Scientist: The target is a DUF3467 domain-containing protein from a Marinimicrobia bacterium: MEEKGQMKQLKIEIPKEVAEGKYSNFTVISHSPAEFVIDFARIMPGQNQAVVQTRVILTPIHAKTLLLTLMDNINKFEQKFGEIRIPEKEMNIPFSPDNELPN

The starting design is a 68-residue minibinder: DNYYISIAAAIPPSYSLEERLEMVELIRSAMRSWARQNGVEDNPDYLRILEELEERIEELEEEIEAQQ

This is the structural model for those sequences.
Amino acid sequence: MEEKGQMKQLKIEIPKEVAEGKYSNFTVISHSPAEFVIDFARIMPGQNQAVVQTRVILTPIHAKTLLLTLMDNINKFEQKFGEIRIPEKEMNIPFSPDNELPN
Amino acid sequence: DNYYISIAAAIPPSYSLEERLEMVELIRSAMRSWARQNGVEDNPDYLRILEELEERIEELEEEIEAQQ
Repeated sequence: MEEKGQMKQLKIEIPKEVAEGKYSNFTVISHSPAEFVIDFARIMPGQNQAVVQTRVILTPIHAKTLLLTLMDNINKFEQKFGEIRIPEKEMNIPFSPDNELPN
Repeated sequence: DNYYISIAAAIPPSYSLEERLEMVELIRSAMRSWARQNGVEDNPDYLRILEELEERIEELEEEIEAQQ
């Protein structure tokens, strides 16, 4: 008779096709005042087409909490496994969203 | 002017210079296609991203030539 907790439980389900996951090595982030759009894409040598694997739309507040949560998770990863080295001259272009005005 | 664009890419450290050049060229092509489909070909962030990709391609080409 220990079936407590079934009431008011939120159940999360991961469909099989989602559980397989999508590989992404190229990301485009854009935003308007109302939303952030993140396109996760895959680019492979020898292929002549890049495919967006998924597009995720976030509110600005969710995008910011995601950034902070991801940063924390990366810090913990580095504490356990060592610094993630990003090679110099890698196509890792960290643009500040507010540092560009058209000239 | 209310649309800001940024990119990130992960190229494995084990790639040769030639493989890196191919990847950056593919990224440039993907970015052009993405910008066209999203109607942002005159966006200053996109134009700056293209310019930086072009510079990186030139750097890689020079590094490859220096290897011979």

How does it sit?

Colleague: Every structure and binding outcome here comes from prediction, not from measurement. The binder's strand pairs with a target strand, with Tyr4, Ser6, Ala8 and Ala10 making backbone hydrogen bonds to the target's His31, Ile29, Thr27 and Asn25. Binder Ile7 rests against target Phe26, Val28 and Ile93. The binder's first helix covers the target's Phe26, Val28, Ile43 and Pro45, while its second reaches the target loop around Lys89 and Ile93.

Scientist: What happens with Ser6Tyr and Ile11Lys?

Colleague: Predicted affinity decreases sharply, and the variant has no reliable pose. Ser6 pairs with the target's Ile29, and Ile11, just past the strand, lies against its Glu90. Added bulk in the strand or lost hydrophobic packing in the loop could be responsible.

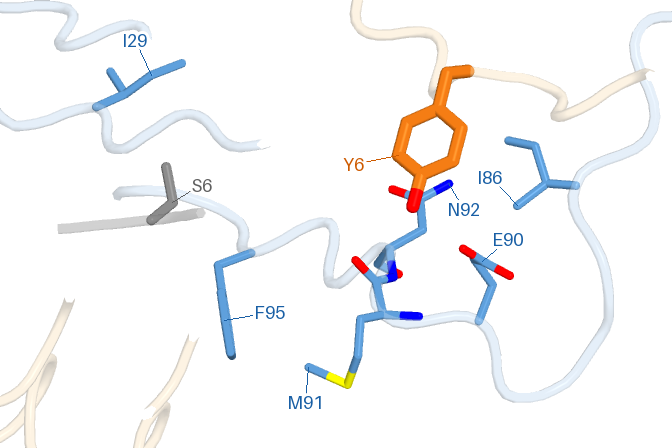
Ser6Tyr, laid onto the earlier design's pose near target Ile29 and Phe95, with the old side chain gray, the new one orange and target residues blue. Only one of the repeated predictions is pictured each time, with dashes for its possible hydrogen bonds; the text goes by what most predictions agree on, which may be fewer bonds.

Scientist: And Ile7Leu with Ala30Ser?

Colleague: That is a poorer predicted binder, and its placement is uncertain. Leucine shifts the branch point of the side chain facing the target's Phe26, Val28 and Ile93. Serine puts a hydroxyl where helical Ala30 grazes target Phe26 and Ile43. Either might disturb this nonpolar surface.

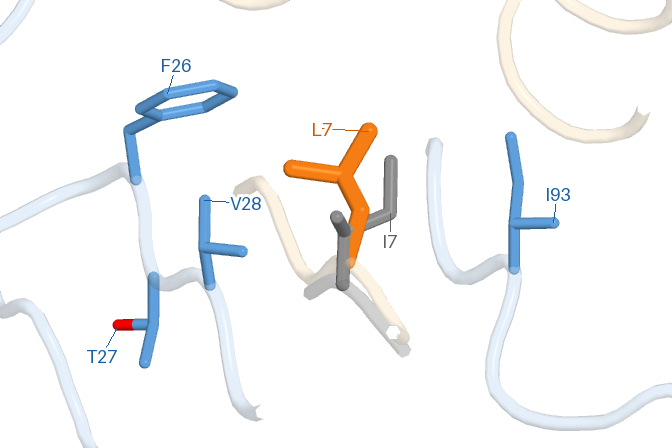
Ile7Leu beside target Phe26, Val28 and Ile93.

Scientist: What about Ser6Trp, Asn38Glu, Leu53His and Arg56Gln?

Colleague: The variant underperforms in silico, with no dependable pose. It enlarges strand position 6 and replaces Asn38 and Arg56, which hydrogen-bond to the target's Arg55 and Lys89 backbone respectively. Leu53 has no steady contact. The effects can't be separated.

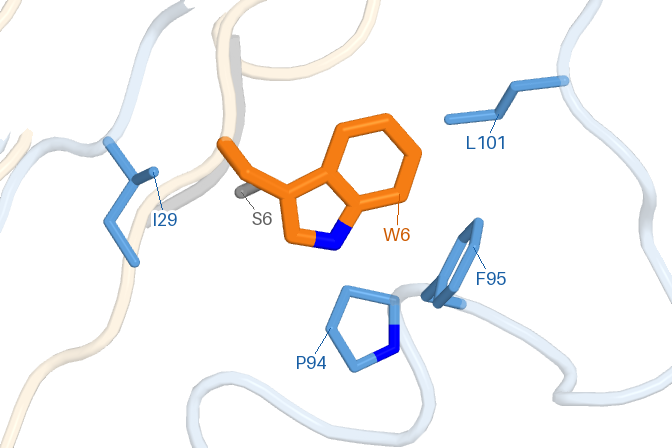
Ser6Trp near target Ile29, Pro94 and Phe95.

Scientist: Ile11His, Val24Lys and Pro44Phe?

Colleague: They are predicted to impair binding severely, and no trustworthy arrangement emerges. Only Ile11 has steady target contact beforehand, at Glu90. That makes it a suspect, though the other replacements could affect the binder's own fold.

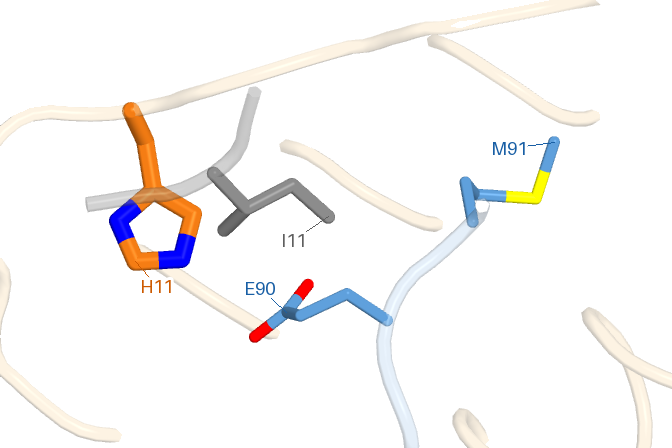
Ile11His near target Glu90 and Met91.

Scientist: How do Tyr4Gly and Leu26Ile fare?

Colleague: Predicted affinity increases, and this becomes the running best. Gly4 gives up tyrosine's packing against the target's His31 but keeps the backbone hydrogen bond. Ile26 holds target Ile43 and adds Gln49, while binder Trp34 gains target Ser30. A less crowded strand end or a snugger helix may explain it.

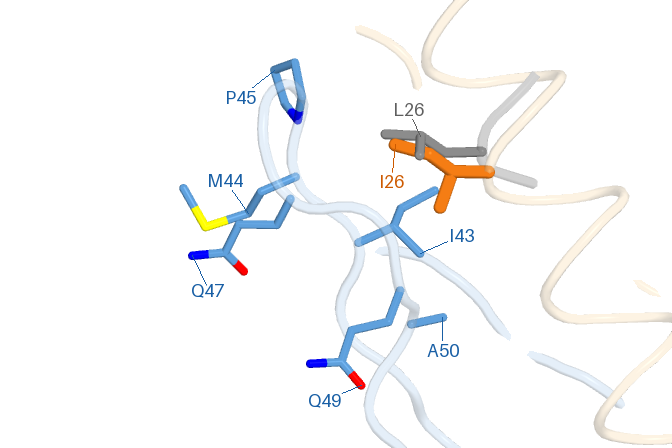
Leu26Ile among target Ile43, Pro45 and Gln49.

Scientist: From there, Gly4Leu, Ala8Glu and Arg48Asn?

Colleague: Affinity is expected to fall steeply. Leu4 packs against the target's His31, and Glu8 adds packing and a hydrogen bond to its Thr27. However, Asn48 loses arginine's light touch on the target loop around Phe95, and binder Glu22 and Met23 lose target Pro45 and Met44. New strand contacts need not mean a better overall fit.

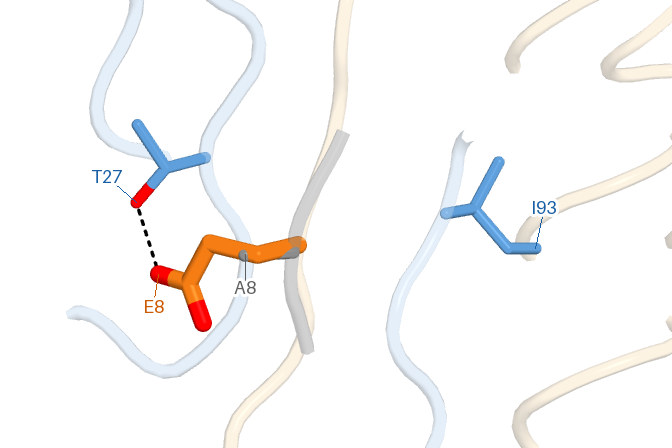
Ala8Glu beside target Thr27 and Ile93.

Scientist: What of Pro12Ile, Met31Ser and Asp45Tyr?

Colleague: This is a far poorer predicted binder, with no settled pose. Met31 packs against the target's Phe26, and small, polar serine would probably leave a gap there. Pro12 and Asp45 lack steady target contacts, but losing proline could also loosen the binder's loop.

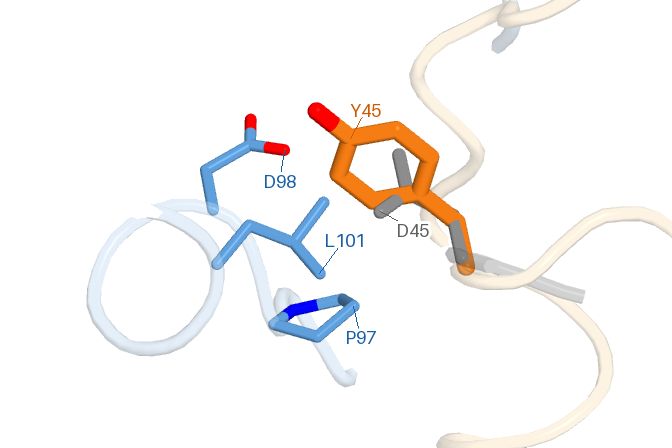
Asp45Tyr near target Pro97, Asp98 and Leu101.

Scientist: And Ile7Val, Ala10Val and Asp45Met?

Colleague: Together they are expected to reduce affinity. The shorter Val7 keeps the target's Val28 and picks up Ile93 and Phe95, but loses Phe26. Val10 preserves the backbone bond to target Asn25, and Met45 reaches target Pro97. The lost contact may matter, although binder Ala9 now meets that same Phe26.

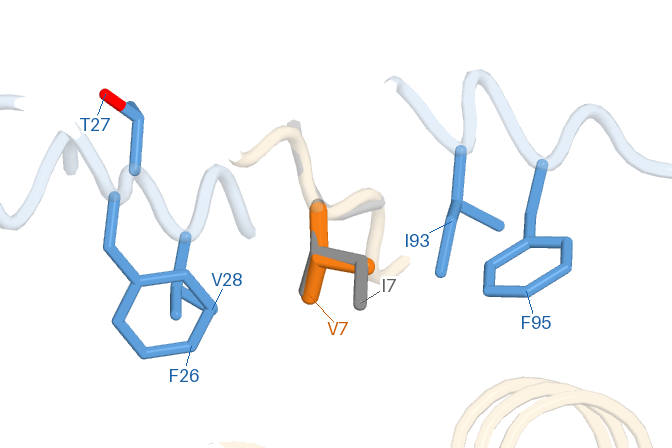
Ile7Val among target Phe26, Val28, Ile93 and Phe95.

Scientist: What do Ala10Glu, Asn43Val, Leu50Ile and Glu52Arg do?

Colleague: They are predicted to improve binding, so all four pass into the running best. The contacts don't show why. Glu10 keeps the backbone bond to target Asn25, while Val43, Ile50 and Arg52 have no steady partner on the target. Glu52 had only brushed its Pro94 and Phe95.

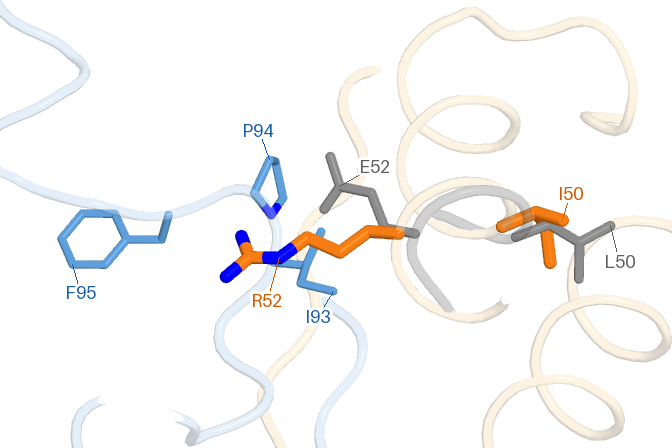
Glu52Arg and Leu50Ile, with target Ile93, Pro94 and Phe95.

Scientist: How about Gly4Ser, Ala8Leu, Ala9Met and Glu10Phe, all in the strand?

Colleague: The variant underperforms heavily in silico. Ser4 and Leu8 stay paired and add packing on the target's His31 and Asn92 respectively, while Met9 makes only glancing contacts. Phe10 loses the backbone bond to target Asn25, and binder Met31 loses target Val28. The added bulk may pry the strands apart at one end.

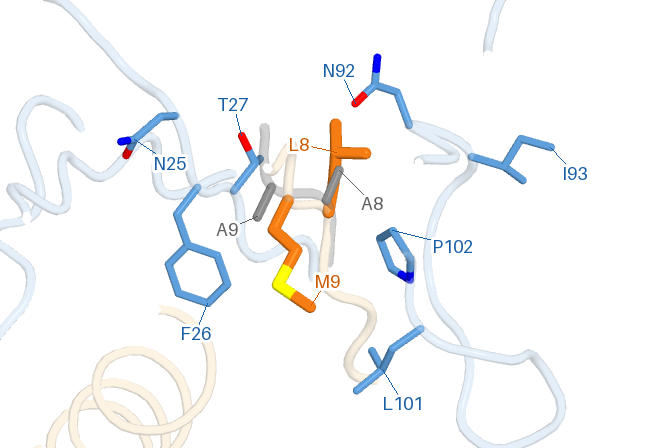
Ala8Leu and Ala9Met near target Phe26, Thr27 and Asn92.

Scientist: Tyr3Phe, Glu10Arg and Leu53Arg?

Colleague: Predicted affinity drops a long way, and no pose is convincing. Tyr3 only skims the target's His31, and Leu53 has no steady contact. Arg10 reverses the charge where the strand pairs with target Asn25, while Arg53 puts charge in place of a leucine that may support the fold. Either is a plausible cause.

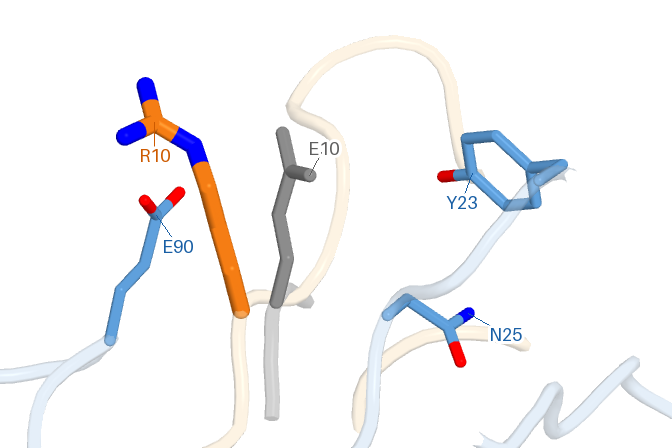
Glu10Arg near target Tyr23, Asn25 and Glu90.

Scientist: What about Ile11His with Ile26Gln?

Colleague: The pair is predicted to impair binding greatly. His11 packs on the target's Glu90 and Met91, which Ile11 only grazes in the running best. Gln26 keeps target Ile43 but trades packing on Asn48 and Gln49 for hydrogen bonds to the Met44 and Qln47 backbone. Burying polar groups costs them their water, and these contacts may not repay that.

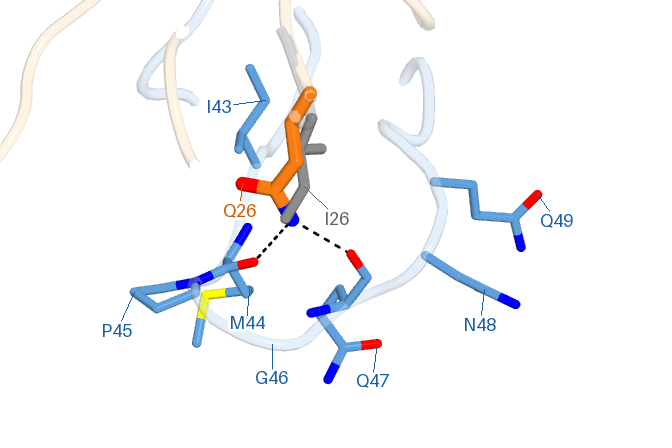
Ile26Gln beside target Ile43, Met44 and Gln47.

Scientist: And Glu10Ala, Ile26Lys, Ile27Leu and Arg52Lys?

Colleague: That makes a poorer predicted binder. Ala10 stays paired with target Asn25, Leu27 adds target Met91 to Phe26 and Ile43, and Lys52 reaches target Ile93. Like glutamine, Lys26 bonds to the target's Gln47 backbone and loses Asn48 and Gln49. Both results suggest that position 26 prefers a hydrophobic residue, though neither isolates it.

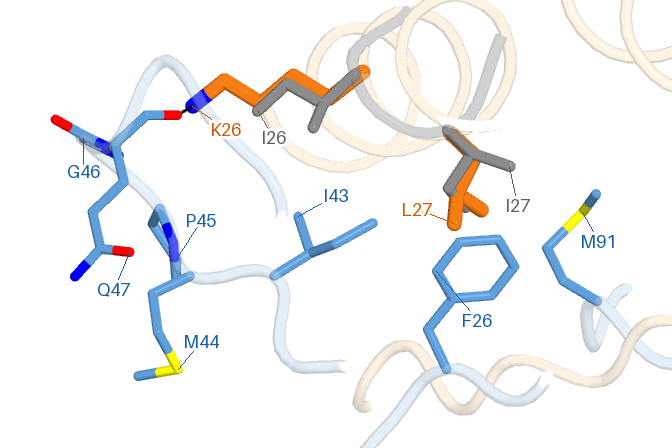
Ile26Lys and Ile27Leu near target Phe26, Ile43, Gln47 and Met91.

Scientist: What happens with Ser6Val, Ile7Gln and Arg48Lys?

Colleague: Predicted affinity decreases. Val6 adds packing on the target's Ile29, and position 48 has no steady contact before or after. Gln7 still lies against target Phe26 and Val28, but an amide is probably a poor match for those nonpolar side chains.

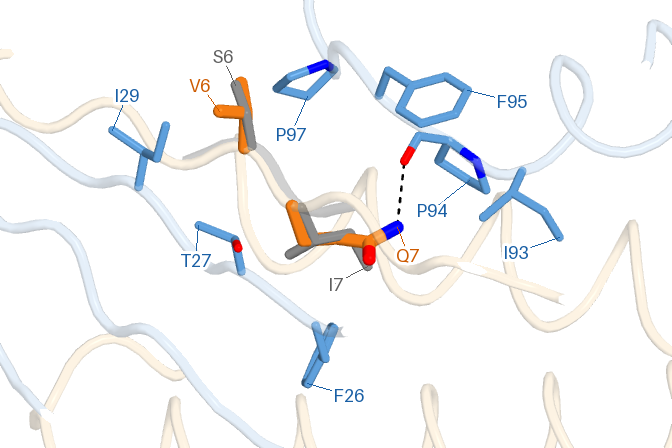
Ile7Gln and Ser6Val near target Phe26, Ile29 and Phe95.

Scientist: Tyr3His and Gly4His?

Colleague: They are expected to reduce affinity substantially. His3 makes only faint contact with the target's Ser30 and His31. His4 keeps the backbone bond and packs on His31, while binder Ile26 loses target Asn48 and Gln49. A side chain at position 4 may shift how the whole binder sits.

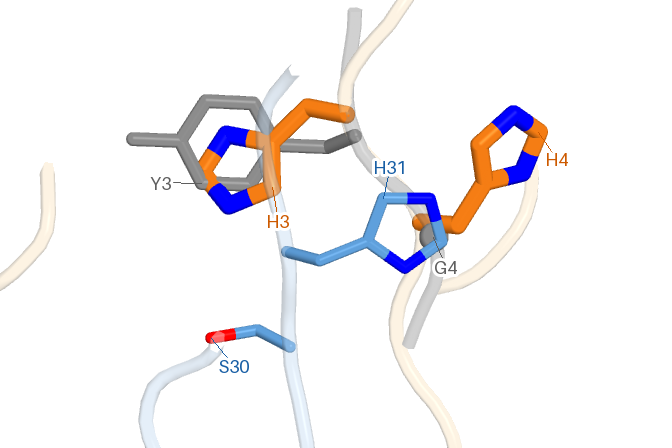
Gly4His and Tyr3His beside target Ser30 and His31.

Scientist: How do Ile7His, Glu22Leu and Arg52Ile compare?

Colleague: They underperform the running best in silico. His7 keeps the target's Phe26 and Val28 and hydrogen-bonds to its Asn92, and binder Arg56 gains a salt bridge with target Glu90. But Leu22 loosens the contact with target Pro45, and Ile52 finds no steady partner. A polar group at position 7 may again be costly.

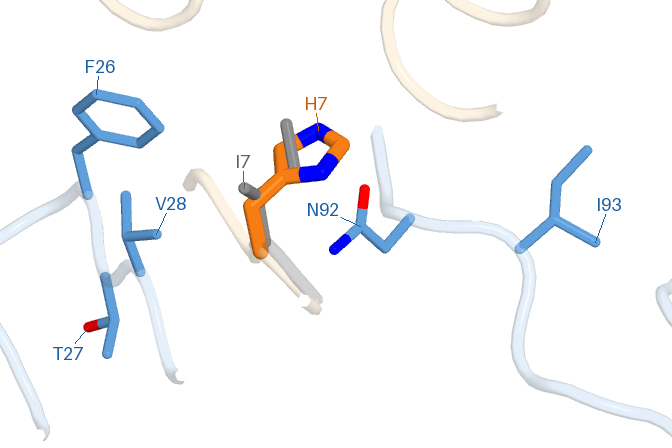
Ile7His among target Phe26, Val28 and Asn92.

Scientist: What about Tyr3Arg, Tyr15Phe and Gln67Glu?

Colleague: This variant is a better predicted binder and takes over as the running best. Arg3 brushes the target's His31 as tyrosine did, Phe15 gives up target Pro45, and Glu67 has no steady contact. Binder Ile11 gains packing on target Met91, while Ile26 loses target Gln49. These shifts offer no clear explanation.

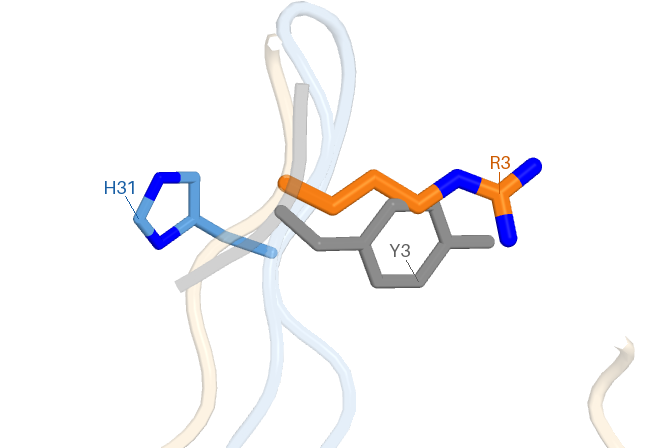
Tyr3Arg near target His31.

Scientist: And Ile11His, Ile27Phe and Ile49Val?

Colleague: Predicted affinity falls markedly, and the pose becomes unreliable. All three isoleucines pack on the target: Ile11 on Met91, Ile27 on Phe26 and Ile43, and Ile49 on Phe95 and Pro97. Making these more polar, bulkier and shorter, respectively, could spoil the fit at any of those sites.

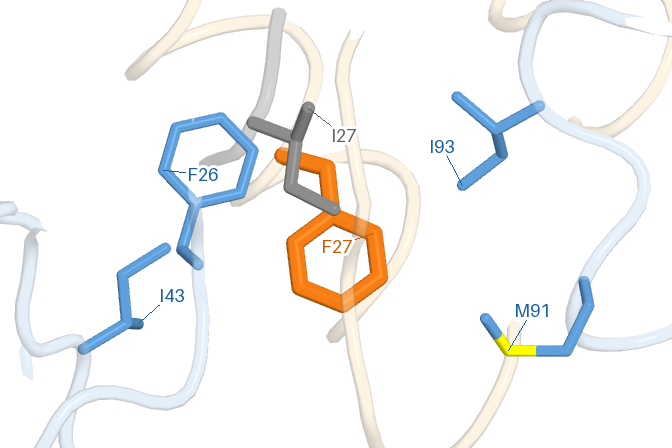
Ile27Phe near target Phe26, Ile43 and Met91.

Scientist: Gly4Ala, Arg56His and Glu59Gln?

Colleague: They are expected to reduce affinity greatly. His56 loses arginine's salt bridge with the target's Glu90 and only grazes its Ile93. Ala4 adds packing on target His31, and position 59 stays without steady contact. Binder Asn2 also loses target Pro33, and Ala9 its backbone bond to target Met91, so the hold seems to loosen in several places.

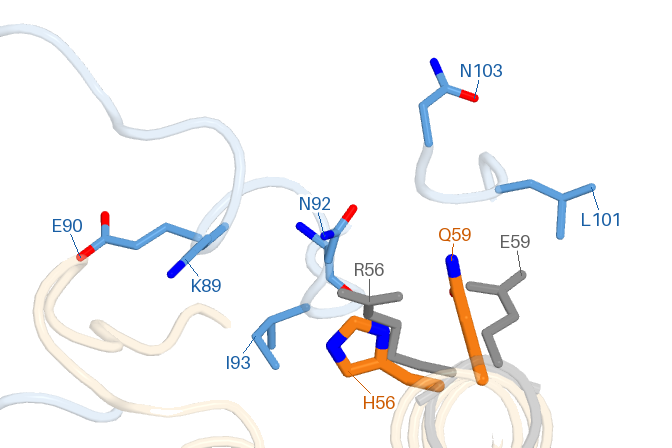
Arg56His and Glu59Gln near target Lys89, Glu90 and Ile93.

Scientist: Which design is best overall?

Colleague: The one carrying Tyr3Arg, Tyr4Gly, Ala10Glu, Tyr15Phe, Leu26Ile, Asn43Val, Leu50Ile, Glu52Arg and Gln67Glu. It is a far better predicted binder than the start, with a confidently modelled interface: DNRGISIAAEIPPSFSLEERLEMVEIIRSAMRSWARQNGVEDVPDYLRIIERLEERIEELEEEIEAEQ

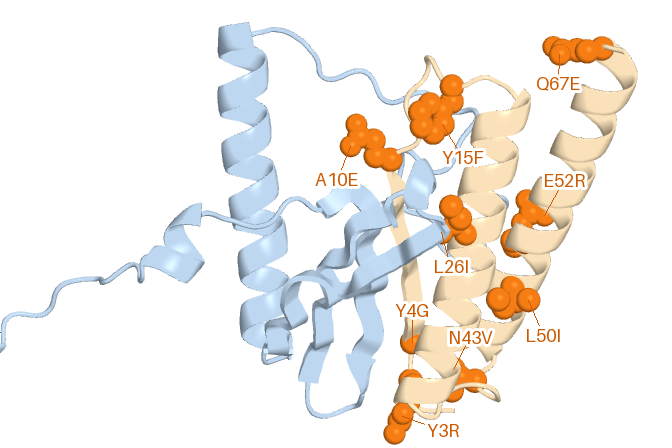
The final complex, with the target pale blue, the binder pale orange and side chains that differ from the start as orange spheres.

Scientist: So what does this target want from a binder?

Colleague: The predictions favor a strand paired on both edges. Binder positions 4, 6, 8 and 10 bond to the backbone from target His31 to Asn25, while Ile7, Ala9 and Ile11 bond to the target loop at Phe95, Met91 and Asn92. Glycine is favored at position 4, with small residues at 6, 8 and 9.

They also favor aliphatic packing. Ile7 and Met31 cover target Phe26 and Val28, while Met23, Ile26 and Ile27 cover target Ile43. Ile11 and Leu53 meet target Met91, and Ile49 meets target Phe95 and Pro97. Around these, Arg20 and Arg56 form salt bridges with target Glu90, as Arg48 does with target Asp98, and Trp34 and Asn38 hydrogen-bond to target Asp39 and Arg55 respectively.

Since replacements always come in groups, single-position lessons remain inferences. Still, the predictions argue against polar side chains at 7, 11, 26 and 31, against losing Arg56, and against crowding the strand, even when that adds contacts.